The target was a bacterial L-rhamnose mutarotase, with the sequence: MKSMSPVGSVLKLRPNCYEEYKRRHDGLWPELADLMRENGINMVIYRFEDFIFCYGTAPSDEMWERVNRHSISQRWNEYMKDVLETDKEGKLIVHRLNQAFCFGDFP

The starting minibinder had the sequence: GLTLREQLKQLMDRAWRKSADVRQAGDEAGEDEFLALLAEYVAIYGNPDTSDAELEEQIRKTEAFVA

Co-folded model of the target and the binder:
């Protein structure tokens, strides 16, 4: 029954925005936290210079889609646009990462 | 002037911006090329003993991507 949908991604901070980025995550909106918890989301984020590397898991792609389409997630993404780089259309720039190796209980 | 590491960092900023255009265009091979440059960049910065020759080679590779 174990079905997991891992996602690795990288984003880039705007200049001098890491401390604000961290402050916002340390104060993660309770409604967003509840949404993620209700959908079985796990997430860890690491920083290297201005690059932000995220690894997350959900029980399925459907759970990711429900979270990602939810209005609170969309509002969070809008909120984060002044600390994360956006493309010419004003969308957050995100690259999916290839999984090179998996050991243990992580998918 | 800029050190080689500072030059490479500025190039990676430019590479990041081009990678957004590459992804928006649906160019999967170009996106994979960018991610390989990023992985190499992280490895170089994780090694404080990286030689000038290695830095210059990475600069040349990154310049080719952003050109």
């Amino acid at each position: 029954m174990k079905s997991m949908s891992p996602v690795g991604s990288v984003l880039k901070l705007r200049p001098n925005c890491y401390e604000e980025y961290k402050r916002r995550h340390d104060g993660l909106w309770p409604e967003l936290a509840d949404l993620m918890r209700e959908n079985g989301i796990n997430m860890v984020i690491y920083r290297f210079e201005d690059f932000i590397f995220c690894y997350g898991t959900a029980p399925s792609d459907e759970m990711w889609e429900r979270v990602n389409r939810h209005s609170i997630s969309q509002r969070w993404n809008e909120y984060m646009k002044d600390v994360l780089e956006t493309d010419k259309e004003g969308k957050l720039i995100v690259h999916r990462l290839n999984q090179a190796f998996c050991f243990g209980d992580f998918p | 002037g800029l050190t080689l590491r500072e030059q490479l960092k500025q190039l990676m900023d430019r590479a990041w911006r081009k990678s957004a255009d590459v992804r928006q265009a649906g160019d999967e091979a170009g996106e994979d090329e960018f991610l390989a440059l990023l992985a190499e960049y992280v490895a170089i910065y994780g090694n404080p003993d990286t030689s000038d020759a290695e830095l210059e080679e990475q600069i040349r590779k990154t310049e080719a991507f952003v050109a």

All structures and binding effects described here, however plausible, were computed rather than measured.

The first trial made the substitution W16I in the binder's first helix, where the tryptophan lay against target residues V10, L11, K12, F51, E85, I93 and H95. The variant's predicted binding was far weaker than that of the starting design. No reliable bound arrangement emerged, probably because a small, branched isoleucine could not cover the surface spanned by the broad indole ring. The starting sequence remained the working design.

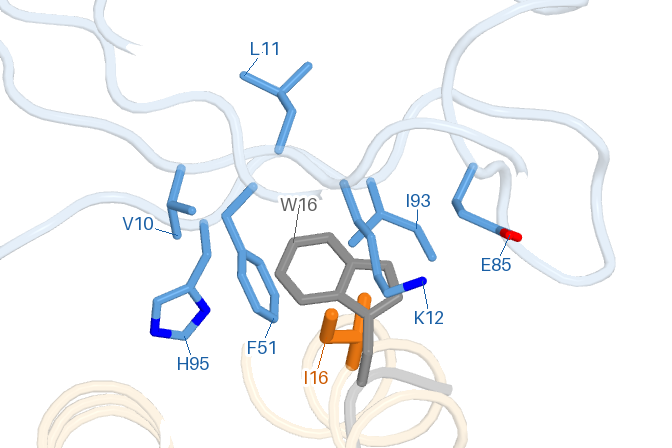
W16I amid target V10, K12, F51, I93 and H95, with the old side chain in gray, the new one in orange and target residues in blue. Each close-up shows one of several predicted models, with close polar atoms joined by dashes; the text follows the consensus of the predictions, so the two can differ.

Next came A20G/R23Q/Q24R, further along the same helix. A20 had rested on target I93 and R23 on target H95, while Q24 had hydrogen-bonded to target E89. With these substitutions, the binder's modelled hold tightened. G20 only grazed I93 and H95, Q23 stayed against H95 and added a hydrogen bond to the backbone of target V94, and R24 lay along E89 while forming a salt bridge with target D87. Binder L38 lost contact with target F53. A positive charge beside the acidic loop residues plausibly helped, although no single substitution could be credited. All three entered the working design.

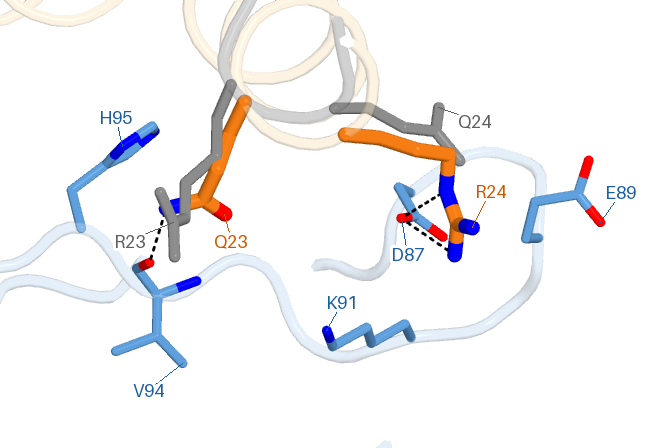
R23Q and Q24R beside target D87, E89, K91, V94 and H95.

Y45S/T62V changed a second-helix tyrosine that touched target F48 and E49, along with a third-helix threonine that had no lasting target contact. When the pair was applied, predicted binding went up. S45 still met F48 and hydrogen-bonded to E49, V62 stayed off the interface, and binder Y41 lost its contact with F48. The bulky ring at position 45 may have fitted poorly, though an indirect effect of V62 could not be excluded. Both substitutions were carried forward.

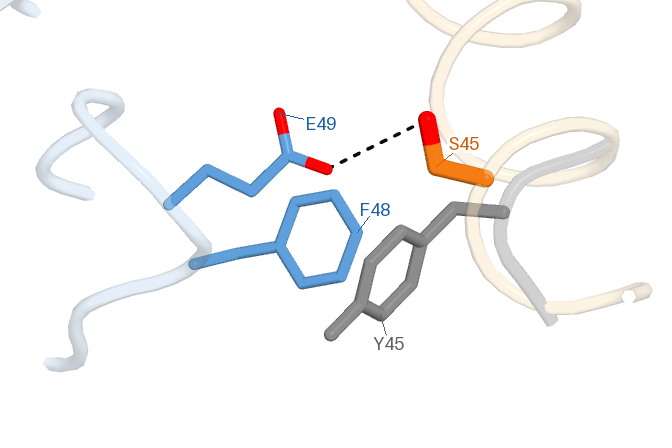
Y45S next to target F48 and E49.

Q23S/E31S shortened two side chains that leaned on target H95. Q23 had also hydrogen-bonded to the target's V94 backbone, and E31, from the second helix, to H95 itself. This binder underperformed the working design in the predictions. Both serines barely reached their former partners, which suggested that a polar group was of little use here without enough length to deliver it. The pair was dropped.

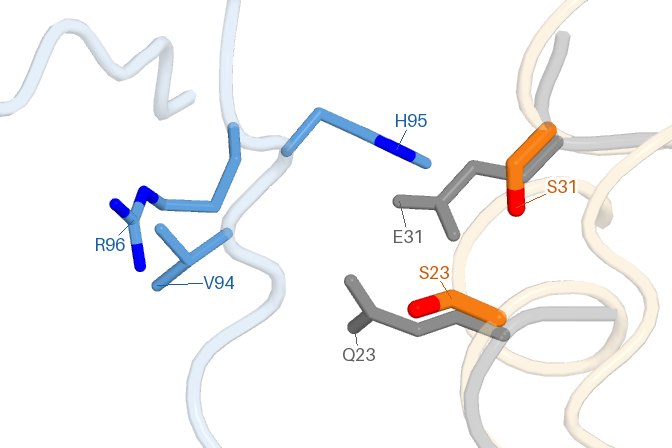
Q23S and E31S around target V94, H95 and R96.

E63R reversed a charge on the third helix, at a position with no persistent contact with the target. Computed binding was roughly flat against the working design. The arginine found no partner either, presumably lying too far from the target for its charge to matter, and E63 was retained.

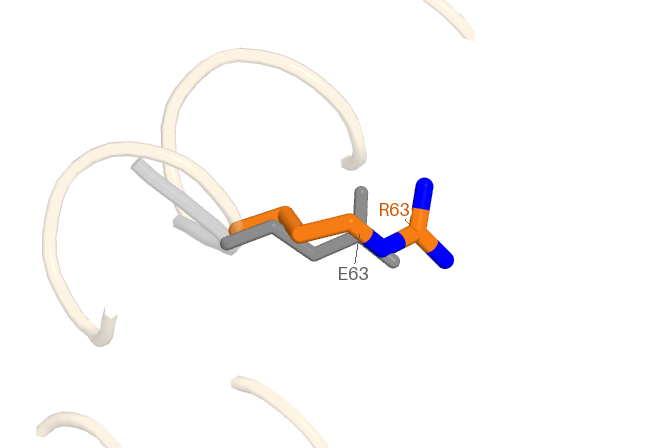
E63R on the binder, with no target residue near enough to be drawn.

K9L/R17N/R24E removed three positive charges from the first helix. In the working design, K9 only brushed target E49 and D50, and R17 brushed target I93, while R24 lay against target E89, its salt-bridge partner in this model. The combination was predicted to reduce affinity. L9 and N17 made only glancing contacts. E24 paired with target K91 but sat close to the negative charges of target D87 and E89, and binder D21 gained a salt bridge with target K88. Repulsion at position 24 may have outweighed the new pairings, though the other substitutions could have contributed. None was kept.

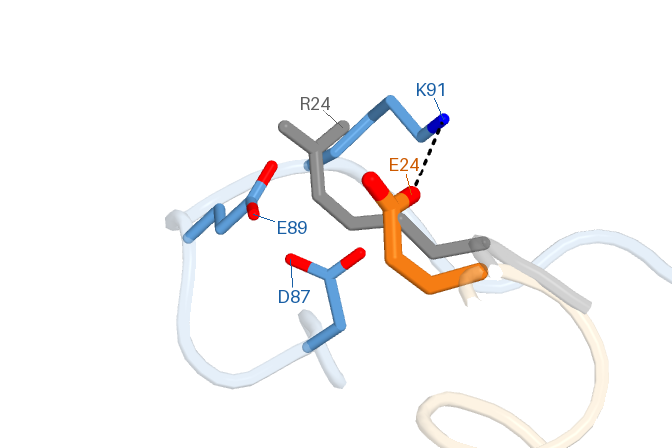
R24E among target D87, E89 and K91.

Q23L replaced the glutamine that rested on target H95 and hydrogen-bonded to the backbone of target V94. This variant's predicted binding was on par with that of the working design. Leucine gave up the hydrogen bond but preserved the H95 contact, suggesting that covering the histidine mattered more than bonding to the backbone. Q23 stayed.

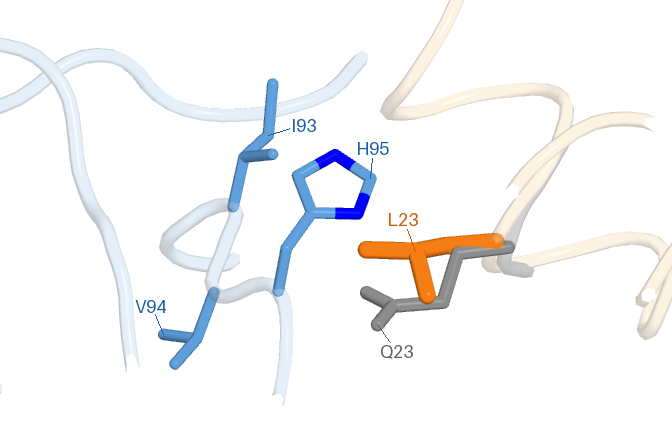
Q23L alongside target I93, V94 and H95.

L35K put a charge in place of a second-helix leucine that touched target H95. With it, the binder's computed grip loosened. The lysine hydrogen-bonded to the backbone of target R96 but no longer lay against H95. A bond from a flexible, well-hydrated side chain was probably poor payment for that packing, and the leucine was kept.

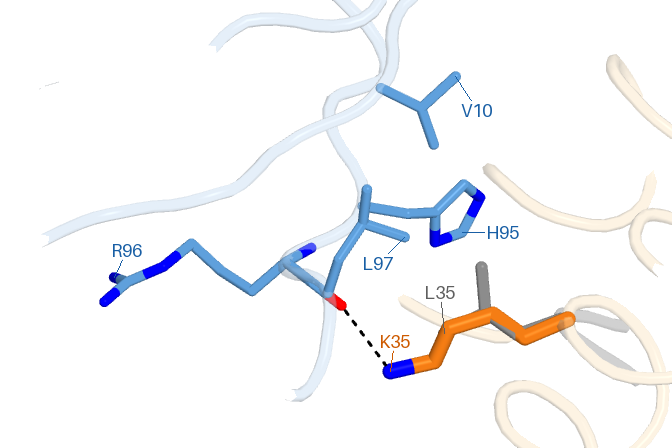
L35K near target V10, H95, R96 and L97.

E31P/L38F altered the glutamate that bonded to and leaned on target H95, and the leucine seated on target V10 and F51. When both were introduced, predicted binding fell sharply. P31 touched H95 without a hydrogen bond, and F38 left V10 to lie against target F48, F51 and F53. Binder F34 and L35 came off H95 and Y41 came off F51, although binder R17, D21 and Q23 gained polar contacts. Proline may have distorted the helix, or the larger ring may have displaced it. Neither was adopted.

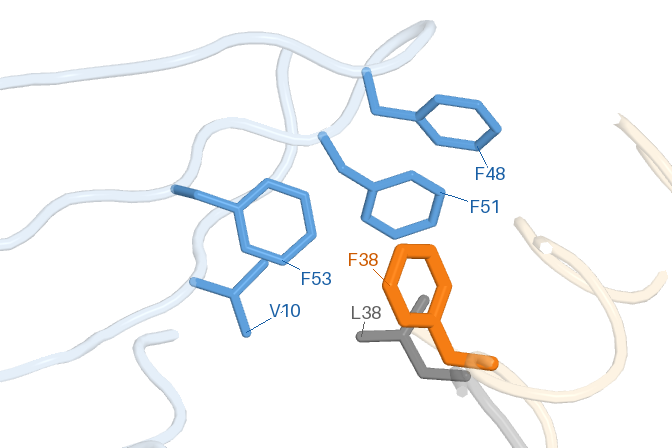
L38F with target V10, F48, F51 and F53.

R24Q/S45Y/T50S restored two starting residues and changed a binder loop residue that had no steady target contact. R24 had formed a salt bridge with target E89, and S45 had touched target F48 and bonded to target E49. In the calculations, this binder fell short of the working design. Q24 lay against E89 with a hydrogen bond in place of the salt bridge, Y45 rested on E49 alone, and S50 stayed clear. The result fitted a preference for positive charge at 24 or a slimmer residue at 45, without separating the two. The working design was unchanged.

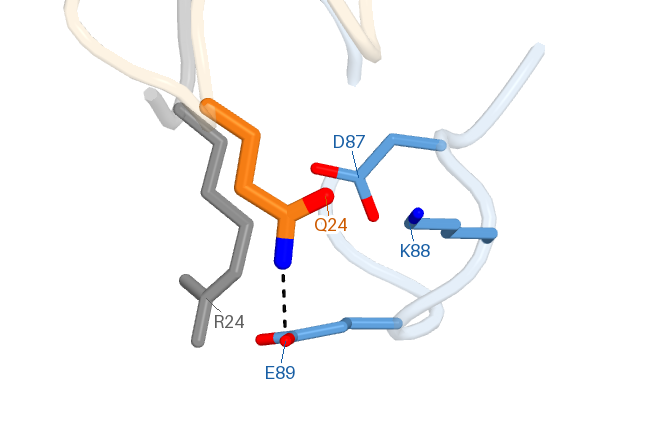
R24Q beside target D87, K88 and E89.

S45M exchanged only the serine that met target F48 and hydrogen-bonded to target E49. Predicted binding was up relative to the working design. Methionine lost the hydrogen bond and lay against F48, while binder L38 regained target F53 and binder Y41 regained F48. A flexible, nonpolar chain apparently suited this aromatic patch, perhaps by adapting to it while letting its neighbors settle. M45 joined the working design.

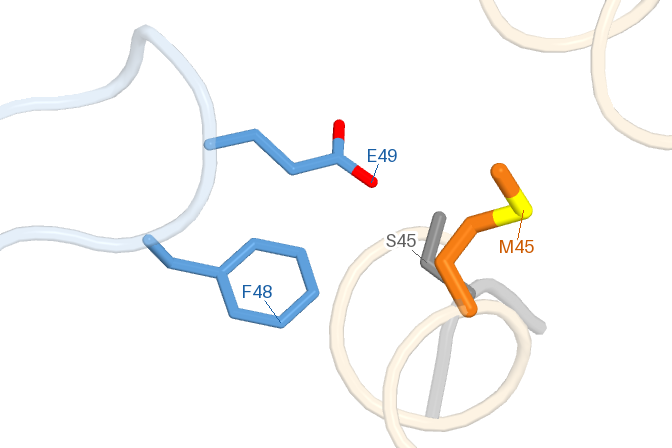
S45M next to target F48 and E49.

L35T placed a smaller, branched residue where leucine had contacted target H95. The substitution was classed as about neutral for predicted affinity. Threonine kept the H95 contact and also touched target L97. Set beside the lysine result, this suggested that position 35 tolerated some polarity as long as its packing survived. The working design kept L35.

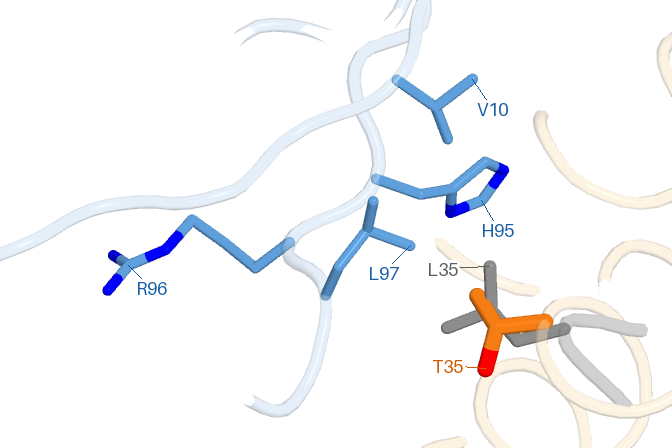
L35T near target V10, H95, R96 and L97.

E31L made a single change at the glutamate that both pressed on target H95 and hydrogen-bonded to it. The variant's modelled binding was weaker than that of the working design. Leucine maintained contact but could not form the bond. Binder Q23 picked up a hydrogen bond to H95, while binder L35 lost touch with it. The carboxylate probably helped to position the second helix against the histidine, and it was retained.

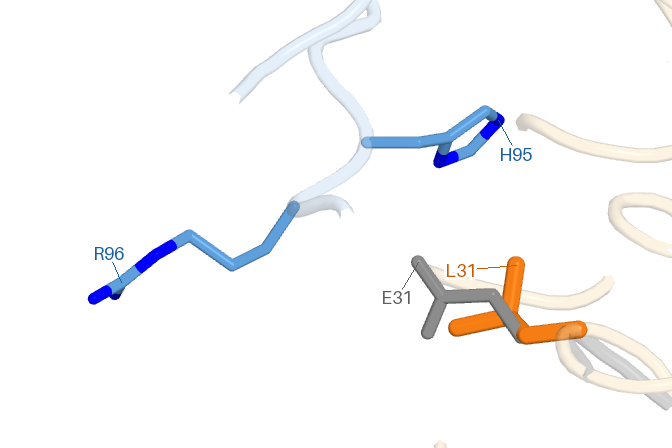
E31L beside target H95 and R96.

D13P/S19I/V42I involved three interface residues. D13 had formed a salt bridge with target K12, S19 had touched and hydrogen-bonded to target H95, and V42 had rested on target F48. With these changes, the binder's predicted hold loosened greatly. The complex could not be modelled with confidence, so there were no new contacts to interpret. A proline within the first helix and the removal of two polar partners were plausible causes, while the effect of V42I remained unknown. All three were discarded.

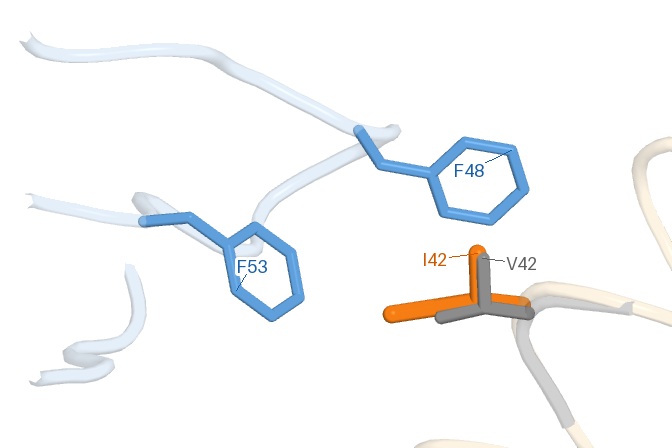
V42I near target F48 and F53, with the variant laid onto the earlier design's pose.

W16E/E31V/Y41L replaced the tryptophan stretching from target V10 and F51 to I93 and H95, the glutamate bonded to H95, and a tyrosine that covered target F48, E49 and F51 while hydrogen-bonding to E49. Once these were applied, computed binding dropped steeply. Again no dependable placement was found. Since substitutions at 16 and 31 had each been costly alone, the loss said little about L41, and a charge on the tryptophan's largely nonpolar site was a likely liability. The set was rejected.

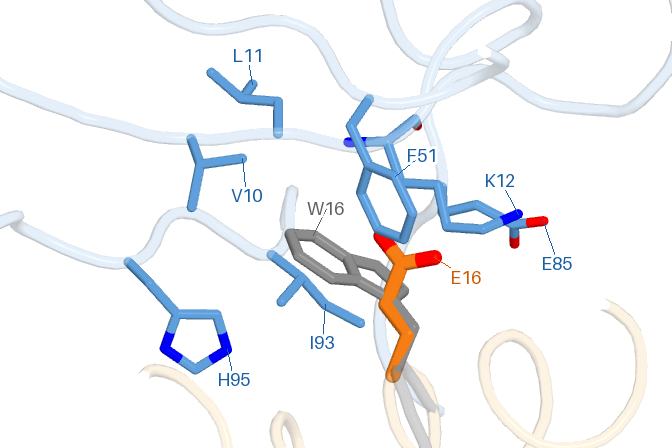
W16E amid target V10, K12, F51, E85, I93 and H95, with the variant superimposed on the earlier design's pose.

E31N/Y41H put other polar residues in place of the glutamate at target H95 and the tyrosine across target F48, E49 and F51. This binder was predicted to underperform the working design by a wide margin. Both hydrogen bonds survived, yet N31 no longer pressed on H95, and H41 reached only E49. Binder S19 and Q23 also lost their packing against H95, and L38 lost target F53. Binder D13 drew close to target K12 and the like-charged D50, and R17 paired with target E85. Hydrogen bonds apparently could not make up for so much lost packing, and neither change was kept.

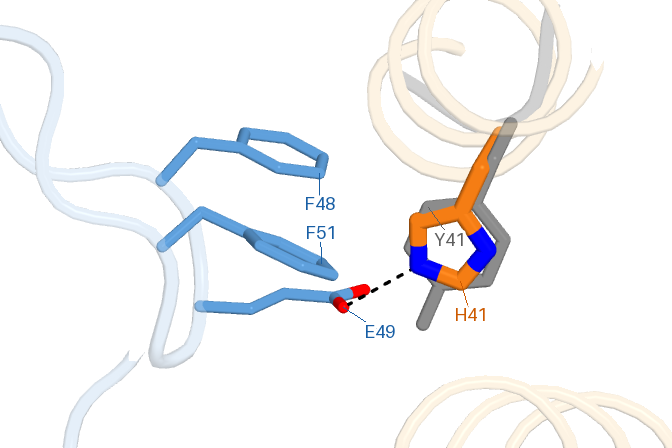
Y41H with target F48, E49 and F51.

D13A/F34R/L35M removed the acid paired with target K12 and changed two nonpolar residues that lay against target H95. The predictions classed it as strongly affinity-reducing. No trustworthy complex emerged, so contacts could not explain the result. Losing the salt bridge while putting a charge into the packing around H95 was one possible cause. The working design stood.

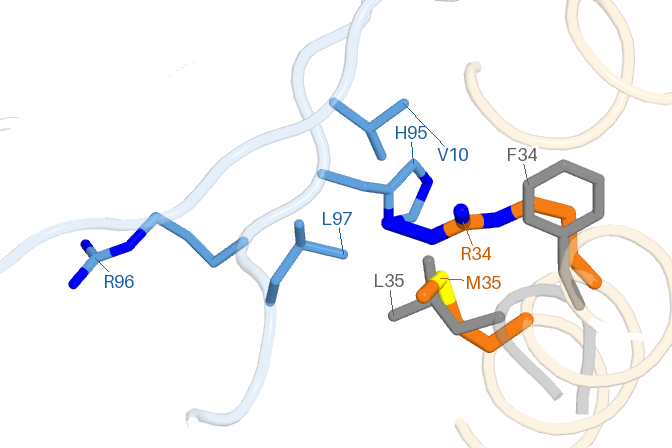
L35M and F34R around target V10, H95, R96 and L97.

L38M was a conservative exchange of the leucine nestled against target V10, F51 and F53. Expected binding was down against the working design. Methionine touched the same residues, but binder Y41 lost its packing on target F48, as did S19 on target H95. Binder D13 approached the negative target D50, while R17 gained a salt bridge with target E85. Leucine's particular shape may have seated the helices better than either methionine or phenylalanine, and it stayed.

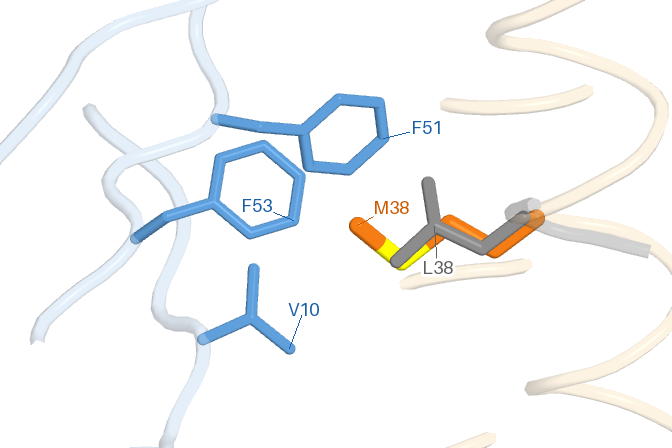
L38M against target V10, F51 and F53.

D13Y swapped the aspartate that formed a salt bridge with target K12 for an aromatic residue. The variant's computed binding was weaker than that of the working design. Tyrosine lay against target K12 and D50 and hydrogen-bonded to D50, but these contacts seemed to be worth less than the charge pair. D13 was retained.

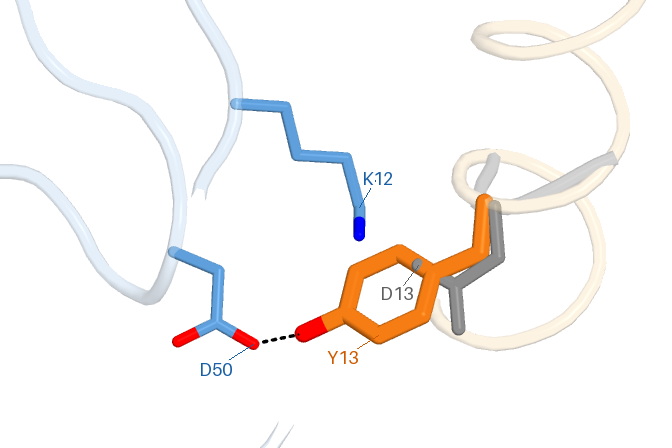
D13Y beside target K12 and D50.

The best design overall carried A20G/R23Q/Q24R/Y45M/T62V and was predicted to bind far better than the start, with a confidently modelled interface. Its sequence was: GLTLREQLKQLMDRAWRKSGDVQRAGDEAGEDEFLALLAEYVAIMGNPDTSDAELEEQIRKVEAFVA

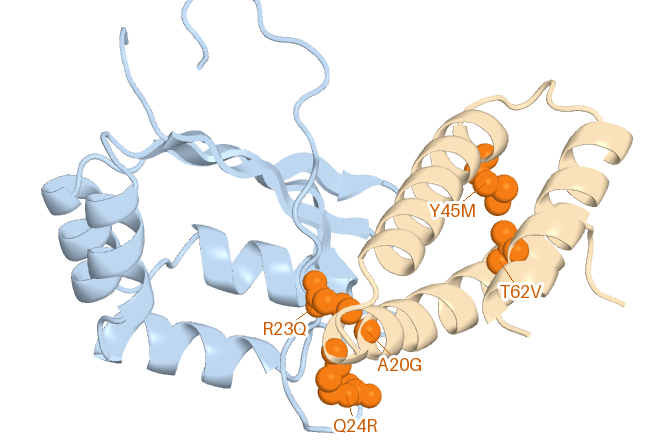
The whole final complex, with the target in pale blue, the binder in pale orange and the side chains that differ from the start as orange spheres.

Against this target, the predictions favored a binder anchored by a broad aromatic residue, W16, spanning the surface around target V10, F51, I93 and H95. The target's aromatic patch of F48, F51 and F53 was best served by leucine at binder position 38, tyrosine at 41 and a flexible, nonpolar methionine at 45, with V42 alongside. Around target H95, the favored arrangement combined hydrogen bonds from binder S19 and E31 with packing from positions 23, 34 and 35, where leucine at 23 or threonine at 35 also sufficed. Charges fared best when complementary, with aspartate at 13 facing target K12 and, on the evidence of combined substitutions only, arginine at 24 facing target D87 and E89.

The predictions disfavored shrinking W16, reshaping L38, removing the acid at 13 or 31, and placing lysine at 35. Less certainly, because they came with other changes, they also argued against prolines in the contacting helices, an acid at 24, arginine at 34 and smaller residues at 41. In general, they favored preserving close packing over trading it for a hydrogen bond.